Designing a nanobody against a DUF4279 domain-containing protein

The target is a DUF4279 domain-containing protein from Bacillota: MDNTNVLVDFRIIGDNYNIQEITDILLIKPSRYWKSGDDILQTGRKYDCTEWIFSTGYEETLDISTQIKKIKSIFLEKSNQLVSLREKYNLKYCIEIVIKIENNAVPAIYLDSEIINFAAIIGATFDFDTYINF

The starting nanobody, numbered sequentially along its chain as the target is: QVQLQESGGGLVQAGGSLRLSCAASGRTSIIFIMGWFRQAPGTEREFVAAINRYDGDTYYADSVKGRFTISIDKAKNTVYLQMNSLKPEDTAVYYCAANLDRRLPPDFDYWGQGTQVTVSS

A model of the two together, with the target as the first chain:
């Protein structure tokens, strides 16, 4: 029987921007990316935006802070670069927290002032995406 | 961490049907999308079909639309591929795949061992 899992994604979203430039400026390799207009496999559909995504992967935890700490350790020092990139490409930043709840074990949801201030500086949103396994 | 086991492959005559199954085990709670890819000798692996286990959205390659149907039994963490009106060009090894992102990505995270489907004329 699985336990509650938490994943945090840092998402860089835009219409048409250079994926490699993001990687080069941040010195962070994305976990996933796709480009606006590229085919989605052989479905006949196309991606409607460009995304660069760094993922912590899933971790069994009852405290989202353990996964947010990983994002802080990587991205907090990149605030200036992120602000400049956003202005250059009109980017949207999203810190997405995915929570897969098992056995009614809901994790602590706590955002400290450090991550809140970082998000405000770069103009990022928080997106909580919660799934309860029935 | 996630294991996928396919079954249901075999030999069938053109115009016939087969149903493939793929059971997921291990850390199945982290799976968003399950699906099928196939690969014939001398070709690149190609997408066939996928289903989002939470909202039931389905995706099909153009080459199989109307002939193949993907479905899921959430309680068993098992995905099915009903293949109807089979053609010799459907001959391939069919791989079950699972993805951890709710968005359909260019590449999937976990793969099964594959099951052979052979369609004779």
């Amino acid at each position: 029987m699985d336990n509650t899992n938490v994943l945090v994604d840092f998402r860089i979203i835009g219409d048409n921007y250079n994926i490699q430039e993001i990687t080069d400026i941040l010195l962070i390799k994305p976990s996933r990316y796709w480009k606006s207009g590229d085919d989605i496999l052989q479905t006949g559909r196309k991606y409607d935006c460009t995304e660069w995504i760094f993922s912590t992967g899933y971790e069994e935890t009852l405290d989202i802070s353990t996964q947010i700490k990983k994002i802080k350790s990587i991205f907090l020092e990149k605030s200036n670069q992120l602000v400049s990139l956003r202005e250059k490409y009109n980017l949207k930043y999203c810190i997405e927290i995915v929570i897969k709840i098992e056995n009614n074990a809901v994790p602590a949801i706590y955002l400290d002032s450090e991550i809140i201030n970082f998000a405000a500086i770069i103009g990022a949103t928080f997106d909580f995406d919660t799934y309860i396994n029935f | 961490q996630v294991q996928l086991q396919e079954s249901g492959g075999g030999l069938v005559q053109a115009g016939g049907s087969l149903r493939l199954s793929c059971a997921a085990s291990g850390r199945t709670s982290i799976i968003f999308i399950m699906g099928w890819f196939r690969q014939a000798p001398g070709t690149e692996r190609e997408f066939v079909a996928a289903i989002n286990r939470y909202d039931g959205d389905t995706y099909y390659a153009d080459s199989v639309k109307g002939r193949f149907t993907i479905s899921i039994d959430k309680a068993k963490n098992t995905v099915y591929l009903q293949m109807n009106s089979l053609k010799p060009e459907d001959t391939a090894v069919y791989y079950c795949a699972a993805n951890l992102d709710r968005r359909l990505p260019p590449d999937f995270d976990y793969w099964g061992q594959g099951t052979q489907v052979t369609v004779s004329s």

Every structure and outcome here is a computational prediction, and nothing has been measured in an assay.

What happens if, in the nanobody's CDR1, we change Arg27 to Lys and Phe32 to His? The pair is predicted to strengthen binding. Lys27 keeps arginine's hydrogen bond to the target's Asn5 and also rests against its Glu60. Phe32 lay against target Val98, Lys100 and Tyr131; histidine, a smaller and more polar ring, stays on Tyr131 and hydrogen-bonds to Lys100. Either edit could be responsible. This variant becomes the template, the design on which further edits are made.

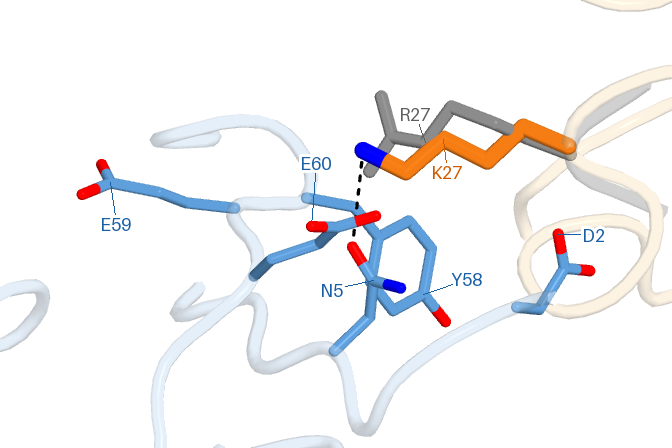
Arg27 to Lys near Asn5 and Glu60, with the old side chain gray, the new one orange and target residues blue. These views use one predicted model apiece and draw its polar contacts as dashes; the text follows the consensus of the predictions, so the two can differ.

How does the template take Tyr59 to Lys in CDR2 with Pro105 to Lys in CDR3? This is predicted to weaken binding greatly. Tyr59 packed against the target's Arg45, whereas lysine only grazes its Thr43. Lys105 presses on target Arg32, which proline had just brushed, and binder Asp109 loses its salt bridge to that arginine. Both edits put positive charge near target arginines, a plausible cost.

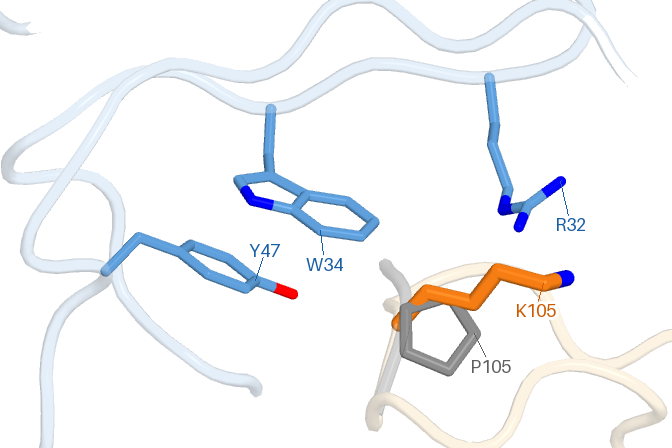
Pro105 to Lys, with target Arg32, Trp34 and Tyr47.

What about Tyr54 to Asp alone, in CDR2? It is predicted to destabilize the complex severely. The tyrosine lies across target Lys100, Tyr131 and Asn133 and hydrogen-bonds to the last. Aspartate reaches only Tyr131, and binder Ile30 loses its backbone hydrogen bond to Lys100. A negative charge near a lysine sounds attractive, but apparently cannot replace the ring's broad surface.

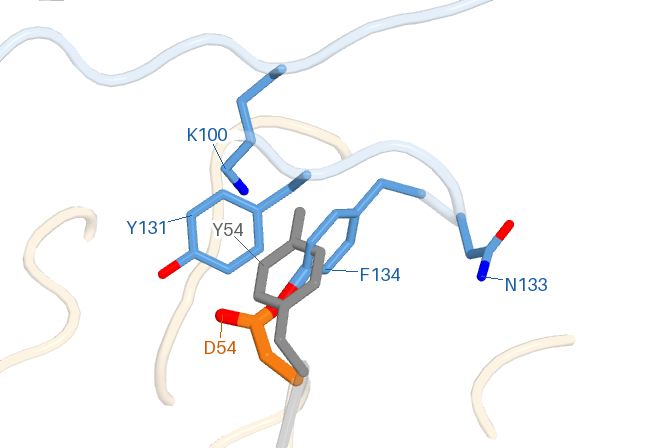
Tyr54 to Asp, with target Lys100, Tyr131 and Asn133.

Suppose CDR1 takes Gly26 to Thr and Lys27 to Glu? The combination is predicted to be harmless, with no gain either, so the template stays. Thr26 makes no lasting contact, and Glu27 gives up target Asn5 and Glu60 for a light touch on Asp2. Since even a charge reversal is tolerated, this end of the loop probably contributes little.

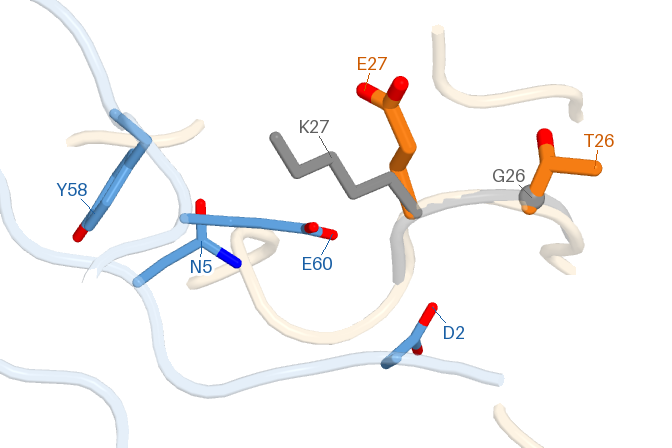
Lys27 to Glu and Gly26 to Thr, with target Asp2, Asn5 and Glu60.

What follows from Thr28 to His in CDR1 and Pro106 to Val in CDR3? Together they are predicted to be harmful. Thr28 hydrogen-bonded to target Asp2 through both side chain and backbone, and histidine hardly meets it. Valine, like proline, only skims target Leu41 and Tyr47. Farther off, framework Ala61 and Asp62 let go of target Gln42, so the cost may extend beyond the edited sites.

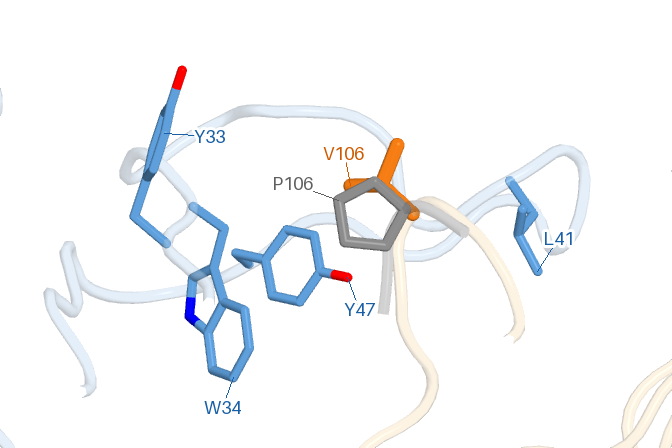
Pro106 to Val, with target Tyr33, Trp34, Leu41 and Tyr47.

And if we put large rings in CDR1 and CDR3, Ile30 to Trp and Pro106 to Trp? The variant is predicted to weaken binding. Ile30 sat against target Asn5 and Tyr58, its backbone bonded to Lys100. Trp30 instead lies along target Lys100, Tyr131, Ile132 and Asn133, while Trp106 meets Ile40, Leu41 and Thr43. The whole nanobody shifts, which suggests that the added bulk does not fit the earlier arrangement.

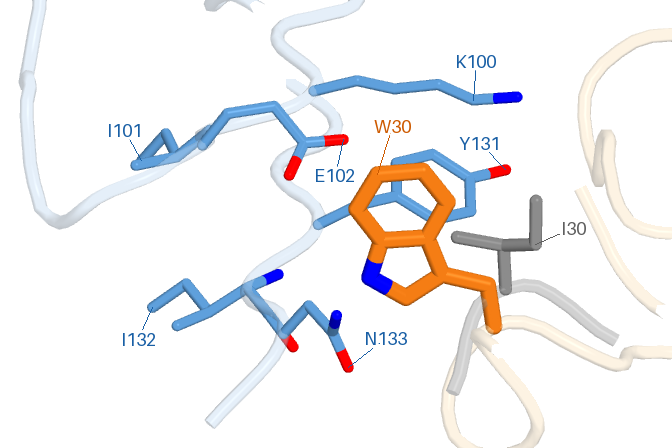
Ile30 to Trp near target Lys100, Tyr131, Ile132 and Asn133, with the old binder laid onto the new pose.

Now take Arg102 to Glu and Phe108 to Tyr, both in CDR3. What would you expect? They are predicted to destabilize the complex. Arg102 formed salt bridges with target Glu96 and Asp129. Glutamate puts a like charge beside both, though it gains a hydrogen bond to target Tyr131. Residue 108 scarcely contacts target Leu41 in either form, making the charge reversal the likelier cause.

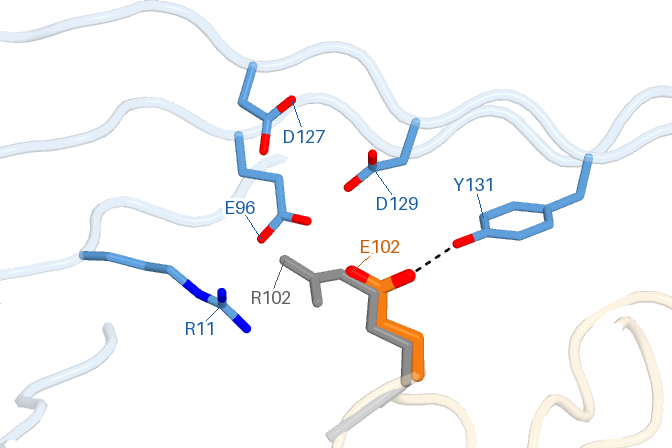
Arg102 to Glu, with target Arg11, Glu96, Asp129 and Tyr131.

How do Tyr54 to Ile in CDR2 and Leu104 to Pro in CDR3 fare? The prediction is that they are harmful. Proline preserves leucine's packing on target Ile40 and Leu41 and its backbone hydrogen bond to Tyr47. Ile54, however, keeps only target Tyr131, losing Lys100 and Asn133. That resembles the aspartate variant and hints that hydrophobicity alone is insufficient at 54, although proline may share the cost.

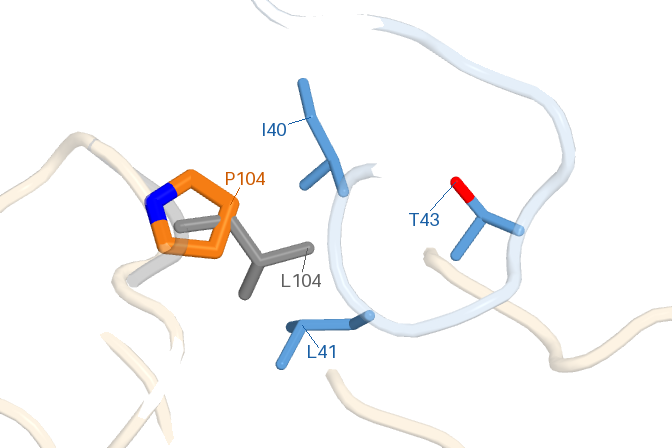
Leu104 to Pro, with target Ile40, Leu41 and Thr43.

What does His32 to Tyr do in CDR1? It is predicted to weaken binding sharply. Tyrosine packs on target Lys100 and Tyr131 and hydrogen-bonds to Tyr131, where histidine bonded to Lys100. Binder Tyr54 also loses its packing on target Asn133. These modest changes do not explain so large a drop; perhaps the site suits a shorter side chain.

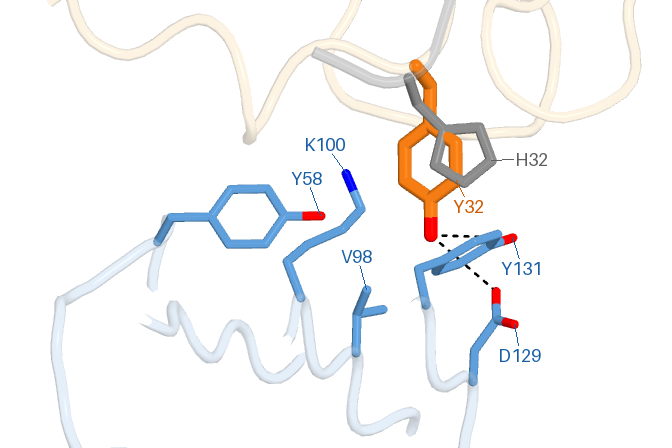
His32 to Tyr, with target Tyr58, Val98, Lys100 and Tyr131.

What if CDR1 loses a side chain, with Ser29 to Gly? This edit is predicted to stabilize the complex, and the variant becomes the template. Serine hydrogen-bonded to target Asp2 and touched Glu102. Glycine gives those up and makes a backbone hydrogen bond to target Asn133. Its freedom to bend may let the loop settle against that strand.

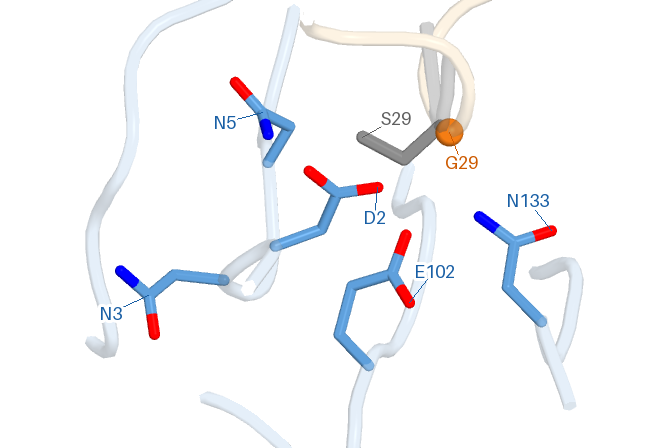
Ser29 to Gly, with target Asp2, Glu102 and Asn133.

Does Pro105 to Val in CDR3 change anything? It is predicted to be harmless, and the template is kept. Valine retains proline's packing on target Arg32 and adds Trp34, while binder Arg103 loses its salt bridge to target Glu96. A small nonpolar side chain seems adequate here.

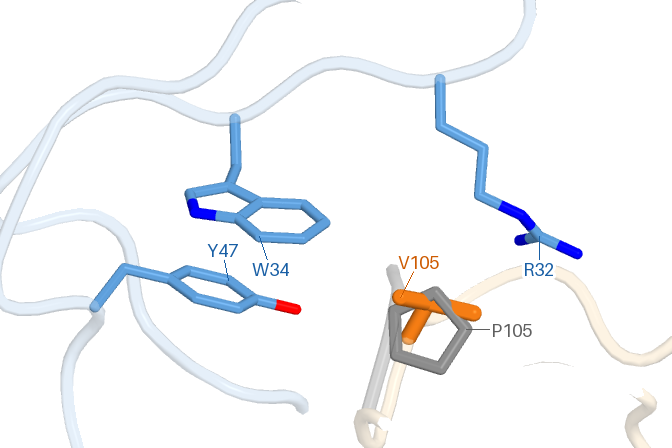
Pro105 to Val, with target Arg32, Trp34 and Tyr47.

And Pro105 to Val together with Asn99 to Leu, also in CDR3? Binding is predicted to be essentially unchanged, so neither is adopted. Valine again lies against target Arg32 and Trp34. Residue 99 only brushes Arg32 before and after, leaving leucine little surface to bury.

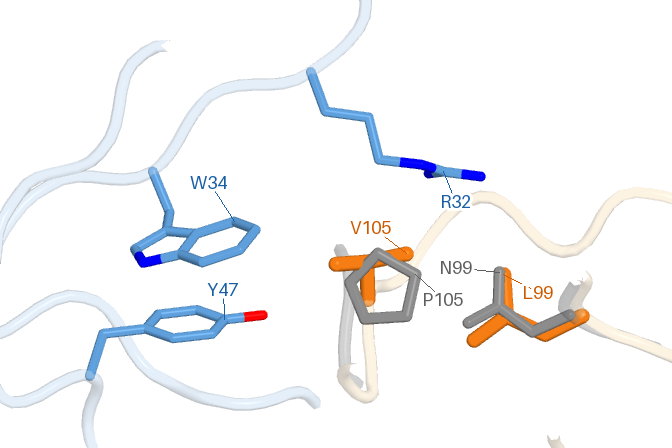
Pro105 to Val and Asn99 to Leu, with target Arg32, Trp34 and Tyr47.

Where does Tyr54 to Thr leave us? It is predicted to be very harmful. Threonine touches target Tyr131 and Phe134 but loses tyrosine's packing on Lys100 and its hydrogen bond to Asn133. Binder Gly29 and Ile30 also lose their backbone bonds to Asn133 and Lys100, respectively, though Gly29 picks up Lys100. The tyrosine may therefore help position CDR1 as well as cover the target.

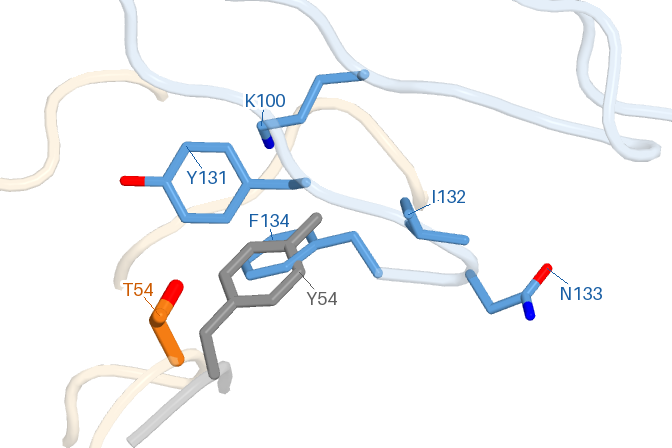
Tyr54 to Thr, with target Lys100, Tyr131, Asn133 and Phe134.

What does Asn99 to Leu do by itself? It too is compared with the Gly29 template, and is predicted to be harmless but no help, so it is left out. Leucine stays at the fringe of target Arg32, as asparagine did, and binder Pro105 gains contact with target Trp34. Polarity at 99 seems to matter little.

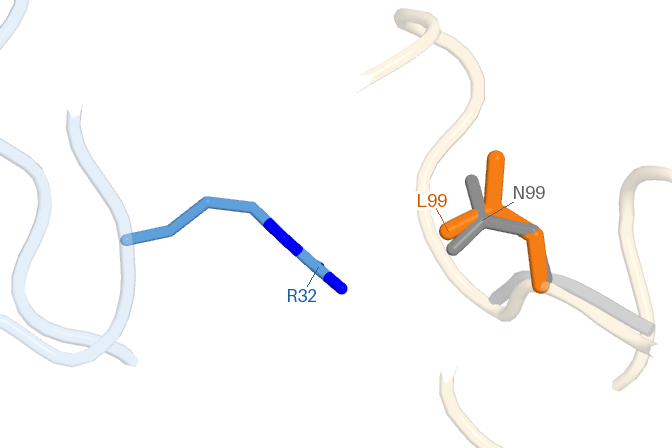
Asn99 to Leu beside target Arg32.

Consider Arg53 to Phe in CDR2 with Leu104 to His in CDR3. What results? The pair is predicted to destabilize the complex greatly. No reliable binding arrangement emerges, so the new contacts are unknown. Arg53 had only grazed target Asn133, whereas Leu104 packed on Ile40 and Leu41. A polar ring may suit that greasy patch poorly, but the edits cannot be separated.

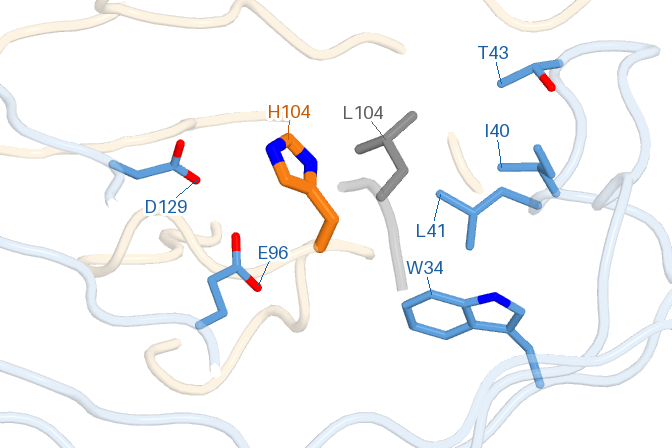
Leu104 to His near target Ile40, Leu41 and Thr43, with the variant laid onto the earlier design's pose.

What of Asp101 to Glu and Arg103 to Tyr in CDR3? They are predicted to strengthen binding, and both enter the template. Arg103 had salt bridges to target Asp9, Glu51 and Glu96, but sat close to the like-charged Arg11. Tyrosine instead packs on target Arg32, Trp34 and Ile53. Glu101 loses aspartate's salt bridge to Arg32 and reaches target Leu7, still near Asp9. Binder Leu100 gains backbone hydrogen bonds to target Tyr58 and Lys100. Closer packing may outweigh the lost charge pairs, though neither edit is tested alone.

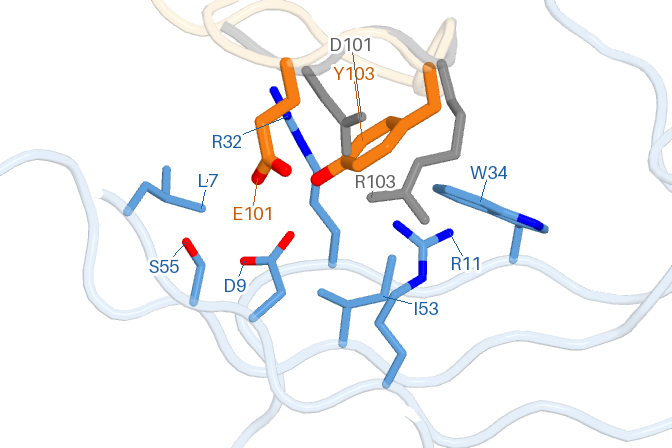
Arg103 to Tyr and Asp101 to Glu, with target Leu7, Asp9, Arg11, Arg32, Trp34 and Ile53.

This variant is the best overall, with a confidently modelled interface and predicted binding far stronger than the start's. It carries Arg27 to Lys, Ser29 to Gly, Phe32 to His, Asp101 to Glu and Arg103 to Tyr: QVQLQESGGGLVQAGGSLRLSCAASGKTGIIHIMGWFRQAPGTEREFVAAINRYDGDTYYADSVKGRFTISIDKAKNTVYLQMNSLKPEDTAVYYCAANLERYLPPDFDYWGQGTQVTVSS

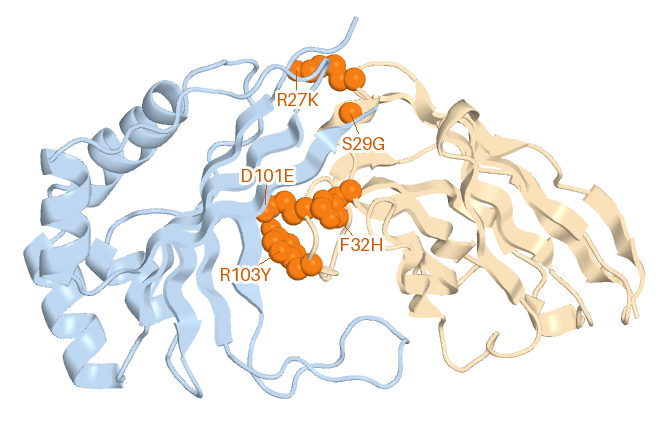
The final complex, target pale blue and binder pale orange, with side chains that differ from the start as orange spheres.

So what does this target want from a binder? Against its Lys100, Tyr131 and Asn133, the predictions favor tyrosine at binder position 54, compact histidine at 32 and flexible glycine at 29, with Ile30 retained beside target Asn5 and Tyr58. In CDR3 they favor a positive charge at 102 facing target Glu96 and Asp129, and Tyr103 against target Trp34 and Ile53, accompanied by Glu101. The best design also keeps nonpolar contacts from binder Leu104, Phe37 and Phe47 to the target's Ile40 and Leu41 patch, and Asp62's backbone bond to target Gln42. Binder positions 26, 27 and 99 appear forgiving, and 105 accepts valine.

The predictions argue most clearly against smaller side chains at binder position 54 and tyrosine at 32. With less certainty, since these edits came in pairs, they discourage an acid at 102, lysines at 59 and 105, tryptophans at 30 and 106, His28 with Val106, and Phe53 with His104.